# Tuning a helical minibinder against a PcfJ domain-containing protein

The site on this target, a PcfJ domain-containing protein from Hyphomicrobiales, poses a mixed chemical problem. A loop presents aromatic rings and exposed backbone, with acidic side chains and a partly hydrophobic strand surface nearby. A binder has to cover the nonpolar parts while supplying partners for any polar groups it takes away from water.

Target sequence: MAGAALTDWSWSPSKGAATRDAYVIMQLRTAEDLVAESRAMHHCVASYADKCIAGHASIWSLRYRHAGKTQRLLTIELNPRHRAVQIRGFANRVAHADERKVLERWAKARGIELPQT

Starting binder, 72 residues: MSTQEFYEVMNKITKEFEKTGEKITKEVEKLIEELYEIVKKFSKEQREEVREQNKVHPIYRKIVDKVIKRAN

The two are predicted to dock like this:
């Protein structure tokens, strides 16, 4: 577990066979990914590039897929010990209450520490 | 008027929701009034932006739709 690379995660809150929505948390791995996130989310996630190059951070995107559309919800910075050191929504808002519950499910599944609320 | 100020008030609503289980309490109603005063000053583009960014969150969508409707 220690030192293993984290993989992307998904979870559907819908019950039954016809799942219509899903949450996805995926790593942003390229400068192009970071720029796209920064533009879509109106925050300065592109400034994390130096931290990523130095190996001090990995950047993750929480997205919600519903009705064939995907919306970015949160940008998450993890440190090398898998602690979430920053969580920002659109225009640097904090996580909404429902998003926090999704993050808690992810954190349990992946051994991630979330900041206290 | 910027969307940053809107989200500063929305963050306060989130903190109330964490205490109360997403209920529209008297405190939340005061904060919704503050959102309305901000949205009154928004351009059409800013109103559409906050609508789009919050539409996937049921309780937040209801709040944002209400304040935009009042402002129009």

Every structure here is computed, and each mutation's effect is inferred from how a prediction rates the interface, with nothing measured.

At the start, binder helix 1 runs along the target loop, with Y7 resting on target F90, A91 and R93. Helix 3, the loop after it and helix 4 supply most of the other contacts. Each step mutates the current lead, meaning the best design so far, which is initially the starting sequence.

## Step 1: V50I

V50I ranks lower than the starting design and is dropped. Neither valine nor isoleucine makes a lasting target contact from this helix 3 position, so the contacts do not explain the cost of the extra carbon.

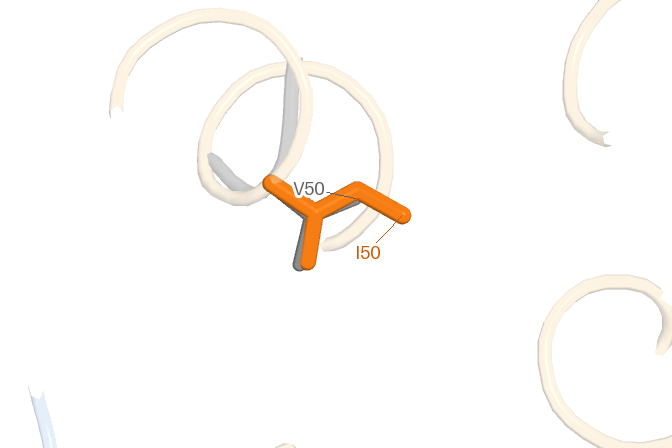
V50I, with the old side chain gray and the new one orange; target residues, blue in close-ups, are too distant to appear here. Dashes in these pictures mark polar contacts in a single prediction; the text counts only contacts that most of the models share.

## Step 2: Q4K

The calculation strongly disfavors Q4K. Binder Q4, early in helix 1, has no regular partner on the target, yet with a positive charge here the binder cannot be placed reliably. The contacts offer no reason.

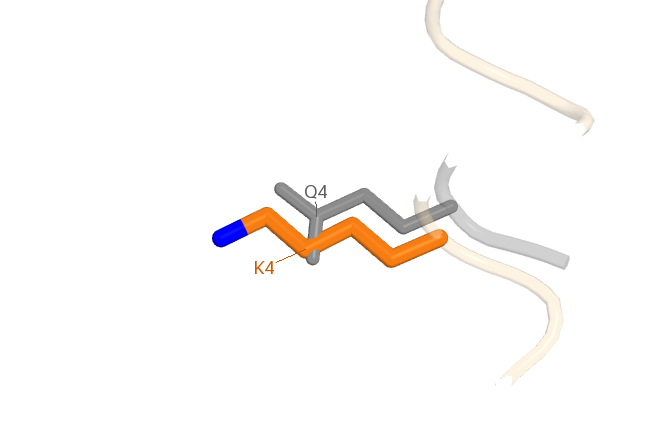
Q4K, with no target residue near enough to draw.

## Step 3: T14S

T14S is predicted to bind much worse. In helix 1, T14 lies against target H96. Serine keeps the hydroxyl but lacks the methyl group, and the modelled complex becomes uncertain. The methyl may matter for a close fit against the target loop.

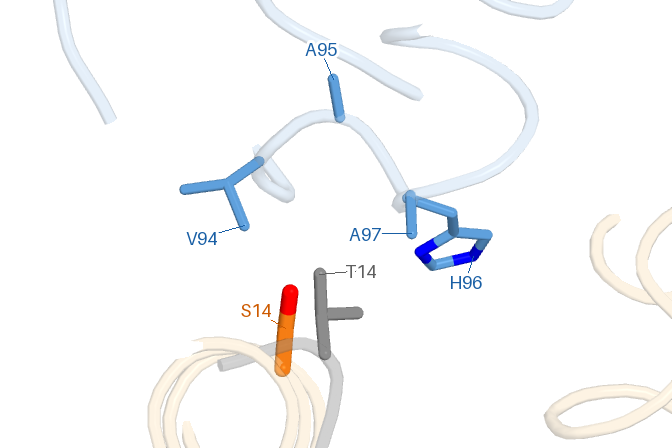
T14S beside target V94, A95, H96 and A97.

## Step 4: N54L

With N54L, the design ranks lower. The amide of N54, in helix 3, hydrogen bonds to target H96, whereas leucine cannot and only grazes H96 and Q71. Binder T14 gains contact with target V94, but V56 leaves target Q71 and Y60 loses its bond to the target A97 backbone. A polar partner for the histidine seems to steady the neighboring contacts.

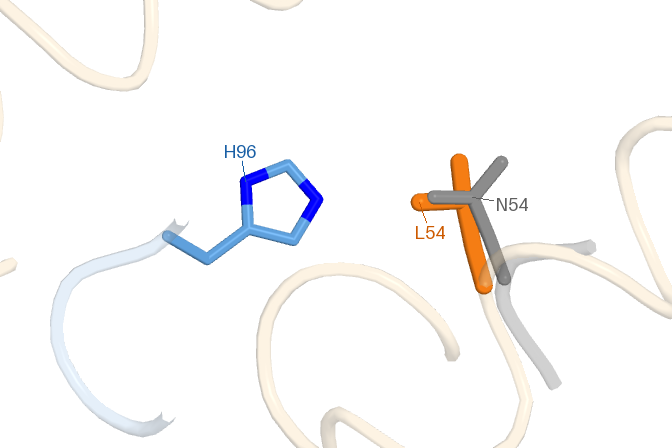
N54L beside target H96.

## Step 5: E22D

E22D ranks far below the current lead. From a binder loop, E22 rests on target A97, close to the like charge of target D98. Aspartate keeps that charge on a shorter side chain, and no dependable binding arrangement emerges. The lost reach may be what matters.

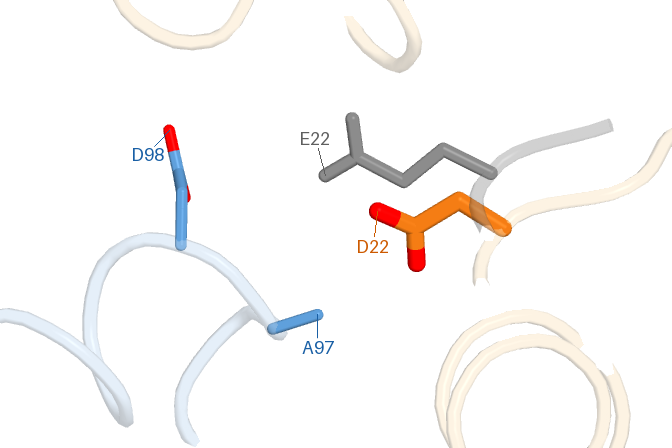
E22D with target A97 and D98.

## Step 6: E22V

E22V is disfavored by the calculation. Valine removes the negative charge near target D98 but hardly reaches A97. Binder Q53 and V56 also lose their contacts with target Q71, and V56 takes over from H57 against target L73. Any relief of repulsion appears to be outweighed by the poorer fit.

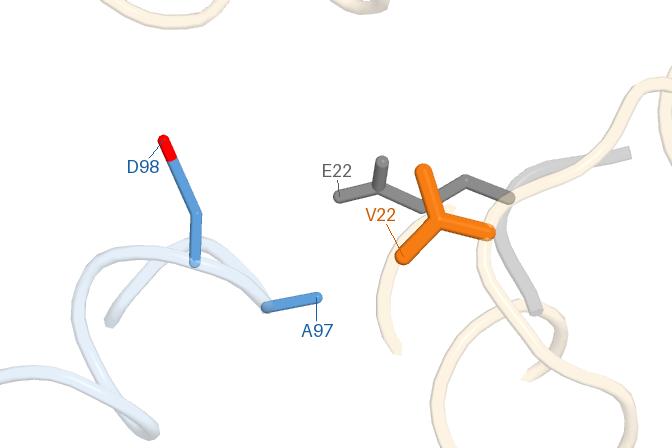
E22V with target A97 and D98.

## Step 7: N11A

Predicted binding is much worse with N11A. In helix 1, N11 sits against target V94 and hydrogen bonds to its backbone. Alanine suits a helix well, but its side chain cannot make that bond, which plausibly explains why the binder no longer finds a well-defined position.

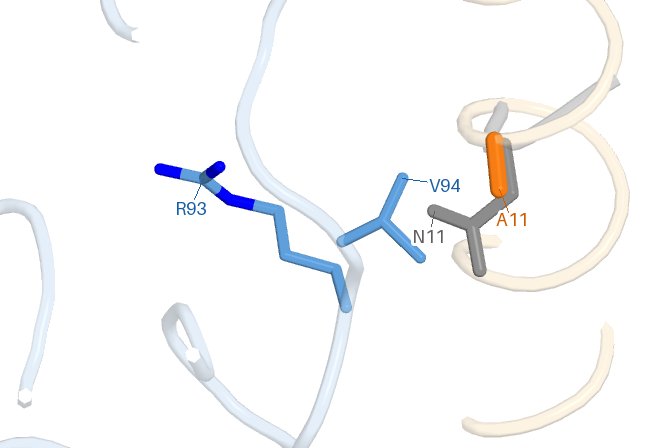
N11A overlaid on the earlier design's pose, with target R93 and V94.

## Step 8: Y60H

Y60H ranks far lower. From helix 4, Y60 both leans on target H96 and hydrogen bonds to the A97 backbone. With histidine, the binder's placement is in doubt. Although aromatic and polar, histidine may be too short to do both jobs.

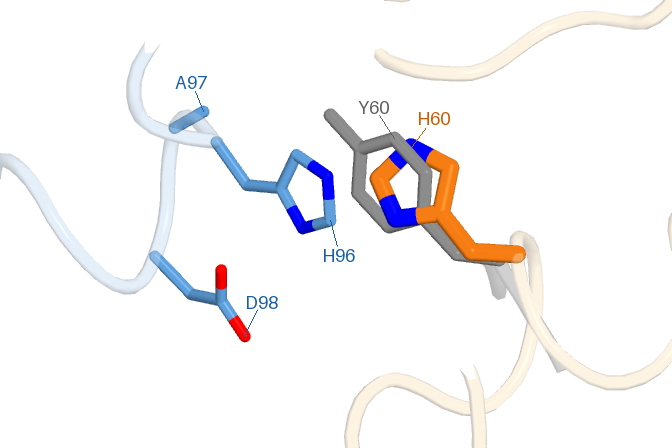
Y60H near target H96, A97 and D98.

## Step 9: H57K

H57K is predicted to bind worse. In the loop after helix 3, H57 contacts target L73 and H96 and hydrogen bonds to D98 and E99. Lysine engages only D98, forming a salt bridge. Binder T14 gains packing with target V94, and E49 a hydrogen bond to target H42, but N54 and Y60 lose their bonds to target H96 and A97. The charge pair apparently cannot repay the losses around H96.

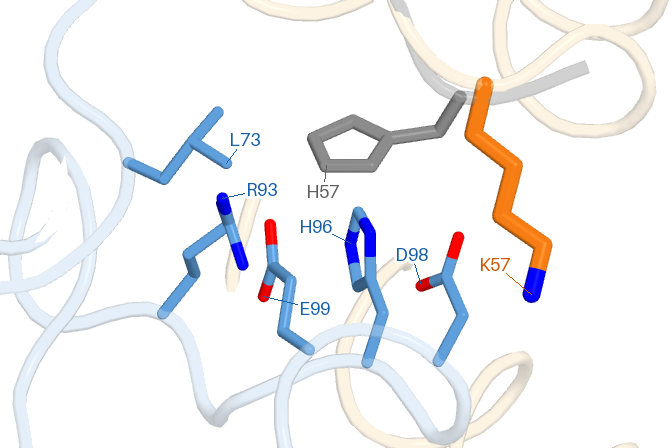
H57K among target L73, R93, H96, D98 and E99.

## Step 10: Y60N

The calculation heavily disfavors Y60N. Asparagine can hydrogen bond, but it has neither a ring to lay on target H96 nor tyrosine's reach toward the A97 backbone, and the predicted complex is unreliable. As with Y60H, polarity alone seems insufficient.

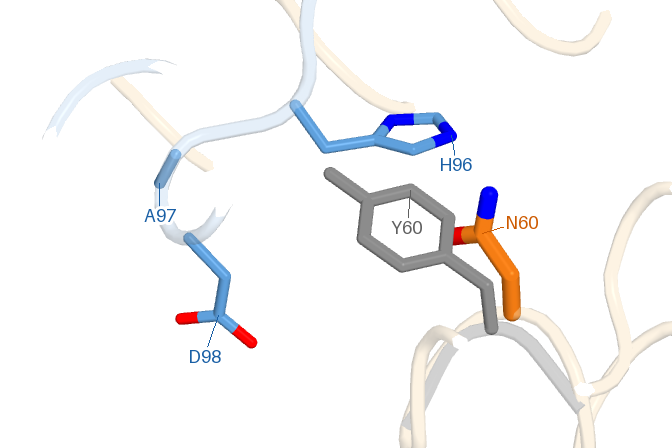
Y60N near target H96, A97 and D98.

## Step 11: T14K

T14K falls far below the current lead in rank. A long, charged side chain replaces the compact threonine against target H96, leaving no convincing binding mode. Lysine may be hard to accommodate so close to the target loop.

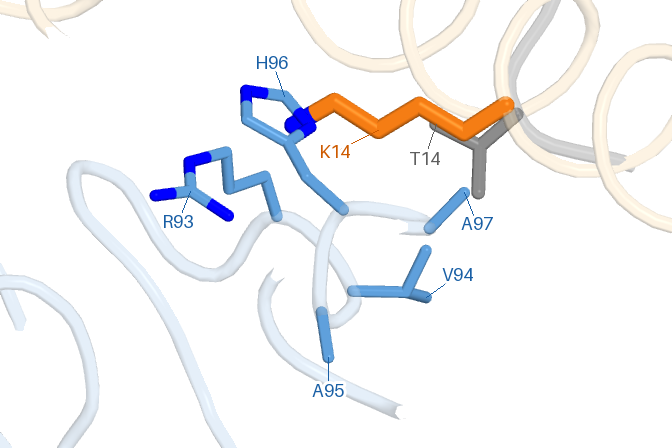
T14K overlaid on the earlier design's pose, with target R93 through A97.

## Step 12: T14M

T14M is also predicted to bind much worse, and the binder's position is again unresolved. Methionine is uncharged, so charge cannot be the whole difficulty at this spot. Taken together, serine, lysine and methionine suggest that the space beside target H96 suits threonine's size and branched shape.

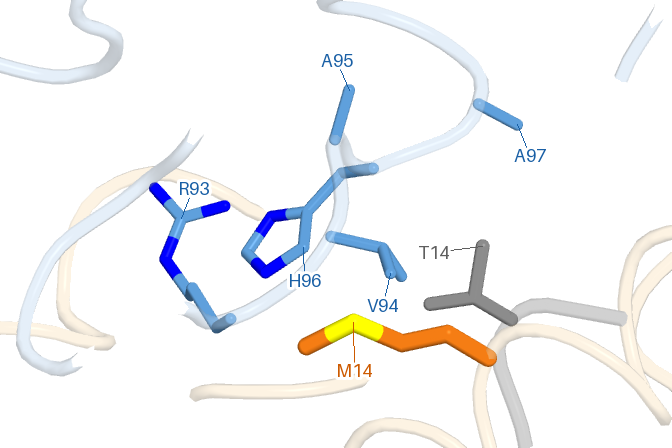
T14M alongside target R93 through A97.

## Step 13: N11M

N11M ranks much lower. Methionine offers nonpolar surface for target V94 but cannot replace the amide's bond to its backbone, and the complex is not predicted with confidence. Since a small and a large nonpolar residue fare alike, the hydrogen bond is the likely requirement.

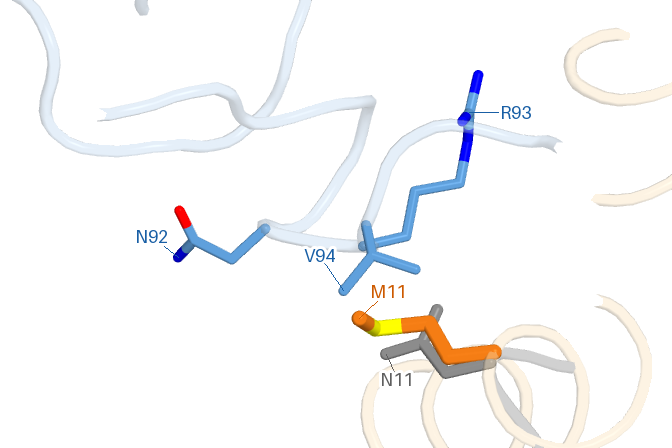
N11M overlaid on the earlier design's pose, with target N92, R93 and V94.

## Step 14: E49F

E49F is strongly disfavored. In helix 3, E49 lies against target F90, so an aromatic partner looks chemically reasonable, yet it yields no trustworthy arrangement. The rigid ring may not fit where flexible glutamate does. The starting design is still the current lead.

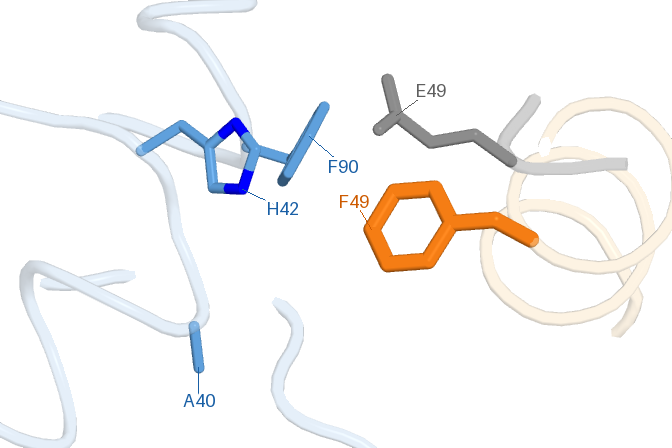
E49F with target A40, H42 and F90.

## Step 15: R70K

R70K ranks higher and is carried forward in the current lead. This helix 4 position keeps its positive charge, and neither residue holds a persistent contact with the target. The interface contacts leave the gain unexplained.

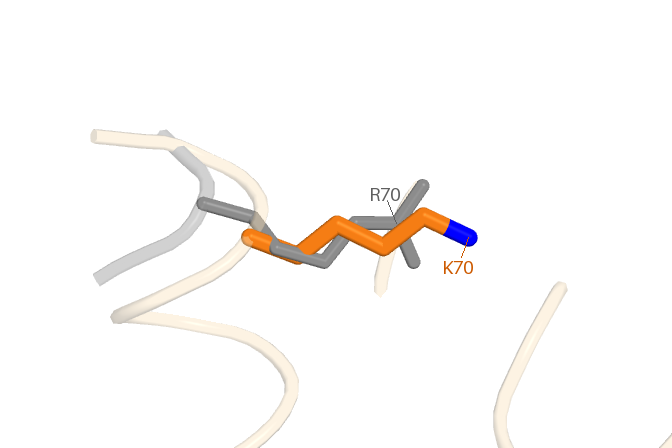
R70K, with no target residue within drawing range.

## Step 16: E52D

Added to the R70K design, E52D ranks far lower and is discarded. In helix 3, E52 only brushes target Q71, which hardly accounts for the uncertain placement seen with aspartate. One possibility is that aspartate, a poorer helix former, unsettles this part of the binder.

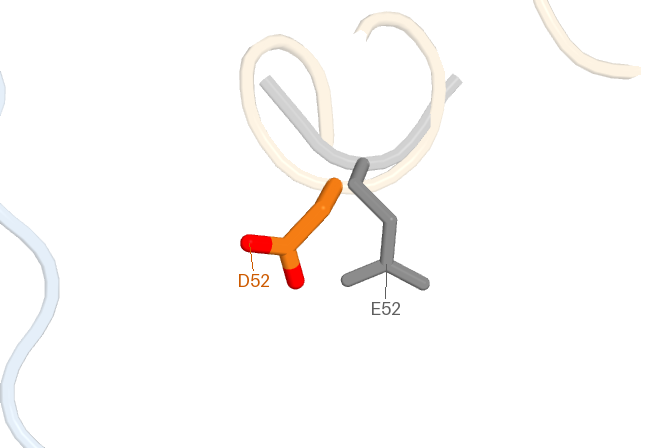
E52D, with no target residue close enough to show.

## Step 17: H57S

The calculation favors H57S, which joins R70K in the current lead. Serine gives up histidine's contacts with target L73 and E99, but keeps the hydrogen bond to D98, stays against H96 and adds a hydrogen bond to it. Binder T14 now reaches target V94, and V56 reaches target L73. The backbone hydrogen bond to target Q71 passes from binder Q53 to E52.

A small hydroxyl side chain may let the surrounding residues settle closer. Histidine, lysine and serine all engage D98, but only lysine abandons H96, suggesting that contact with that ring matters here.

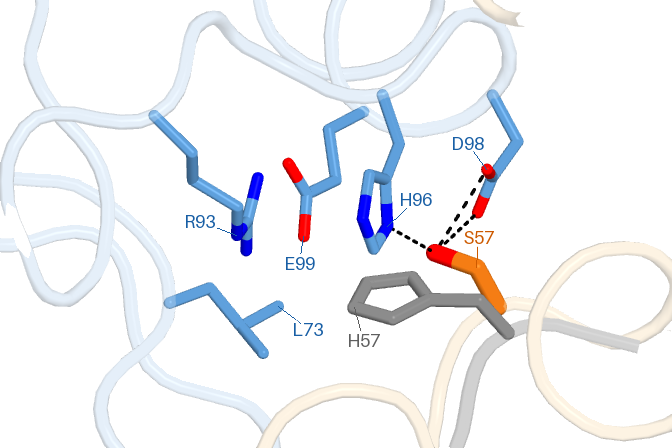
H57S among target L73, R93, H96, D98 and E99.

## Step 18: E22K

On the H57S/R70K design, E22K is predicted to bind far worse and is not kept. Lysine still rests on target A97, but the reversed charge produces no salt bridge with D98, and binder S57 loses both its packing and its hydrogen bond with target H96. With aspartate and valine also disfavored, glutamate may help position the binder in a way that simple charge matching misses.

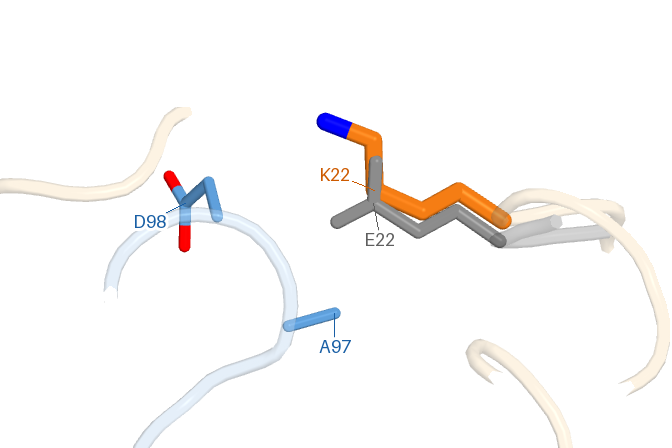
E22K with target A97 and D98.

## Step 19: V56L

V56L ranks far lower, so valine stays. From the loop after helix 3, V56 nestles against Y64, Q71 and L73 on the target's strands. Leucine retains Y64 and Q71 but loses L73 despite being larger. Valine's branching close to the backbone probably matches this surface better.

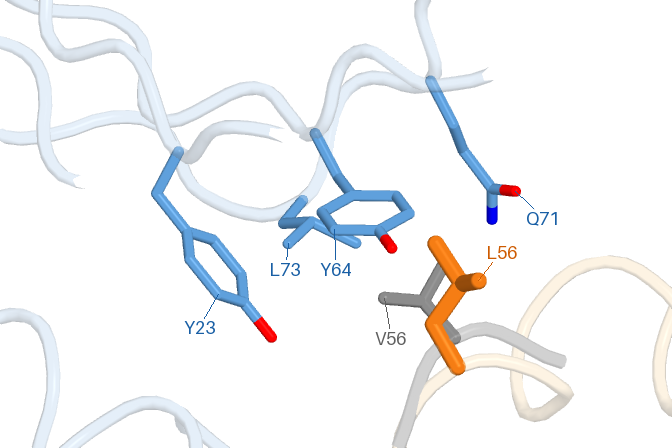
V56L facing target Y23, Y64, Q71 and L73.

## The resulting design

The best design overall carries H57S/R70K. It ranks far higher than the start, and its interface is predicted with confidence.

Final sequence: MSTQEFYEVMNKITKEFEKTGEKITKEVEKLIEELYEIVKKFSKEQREEVREQNKVSPIYRKIVDKVIKKAN

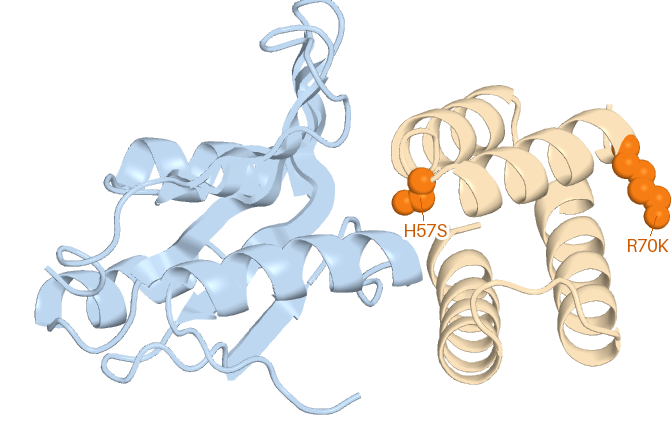
The whole final complex, with the target pale blue, the binder pale orange and the H57S/R70K side chains as orange spheres.

## What this target wants from a binder

The predictions favor a binder that surrounds target H96 with closely fitted side chains. These are a compact, branched threonine at binder position 14, a hydrogen-bonding amide at 54, a small hydroxyl at 57 that links target H96 and D98, and a tyrosine at 60 long enough to reach the target A97 backbone. Asparagine at 11 similarly satisfies the backbone of target V94.

Around this polar center, the favored design packs V56 against the target's strands, E22 against target A97, and Y7, E49 and Q53 against target F90. The roles of Y7 and Q53 rest on modelled contacts alone, since neither is mutated.

The calculation disfavors nonpolar replacements at binder positions 11 and 54, smaller or longer residues at 14, shorter ones at 60, phenylalanine at 49 and leucine at 56. Lysine at 22 or 57 is disfavored too, despite the nearby negative charge of target D98. Even modest changes at 4, 50 and 52, which have little or no target contact when tested, carry a predicted cost. At this site, the predictions favor fitted shape and well-placed hydrogen bonds over added bulk or opposite charge.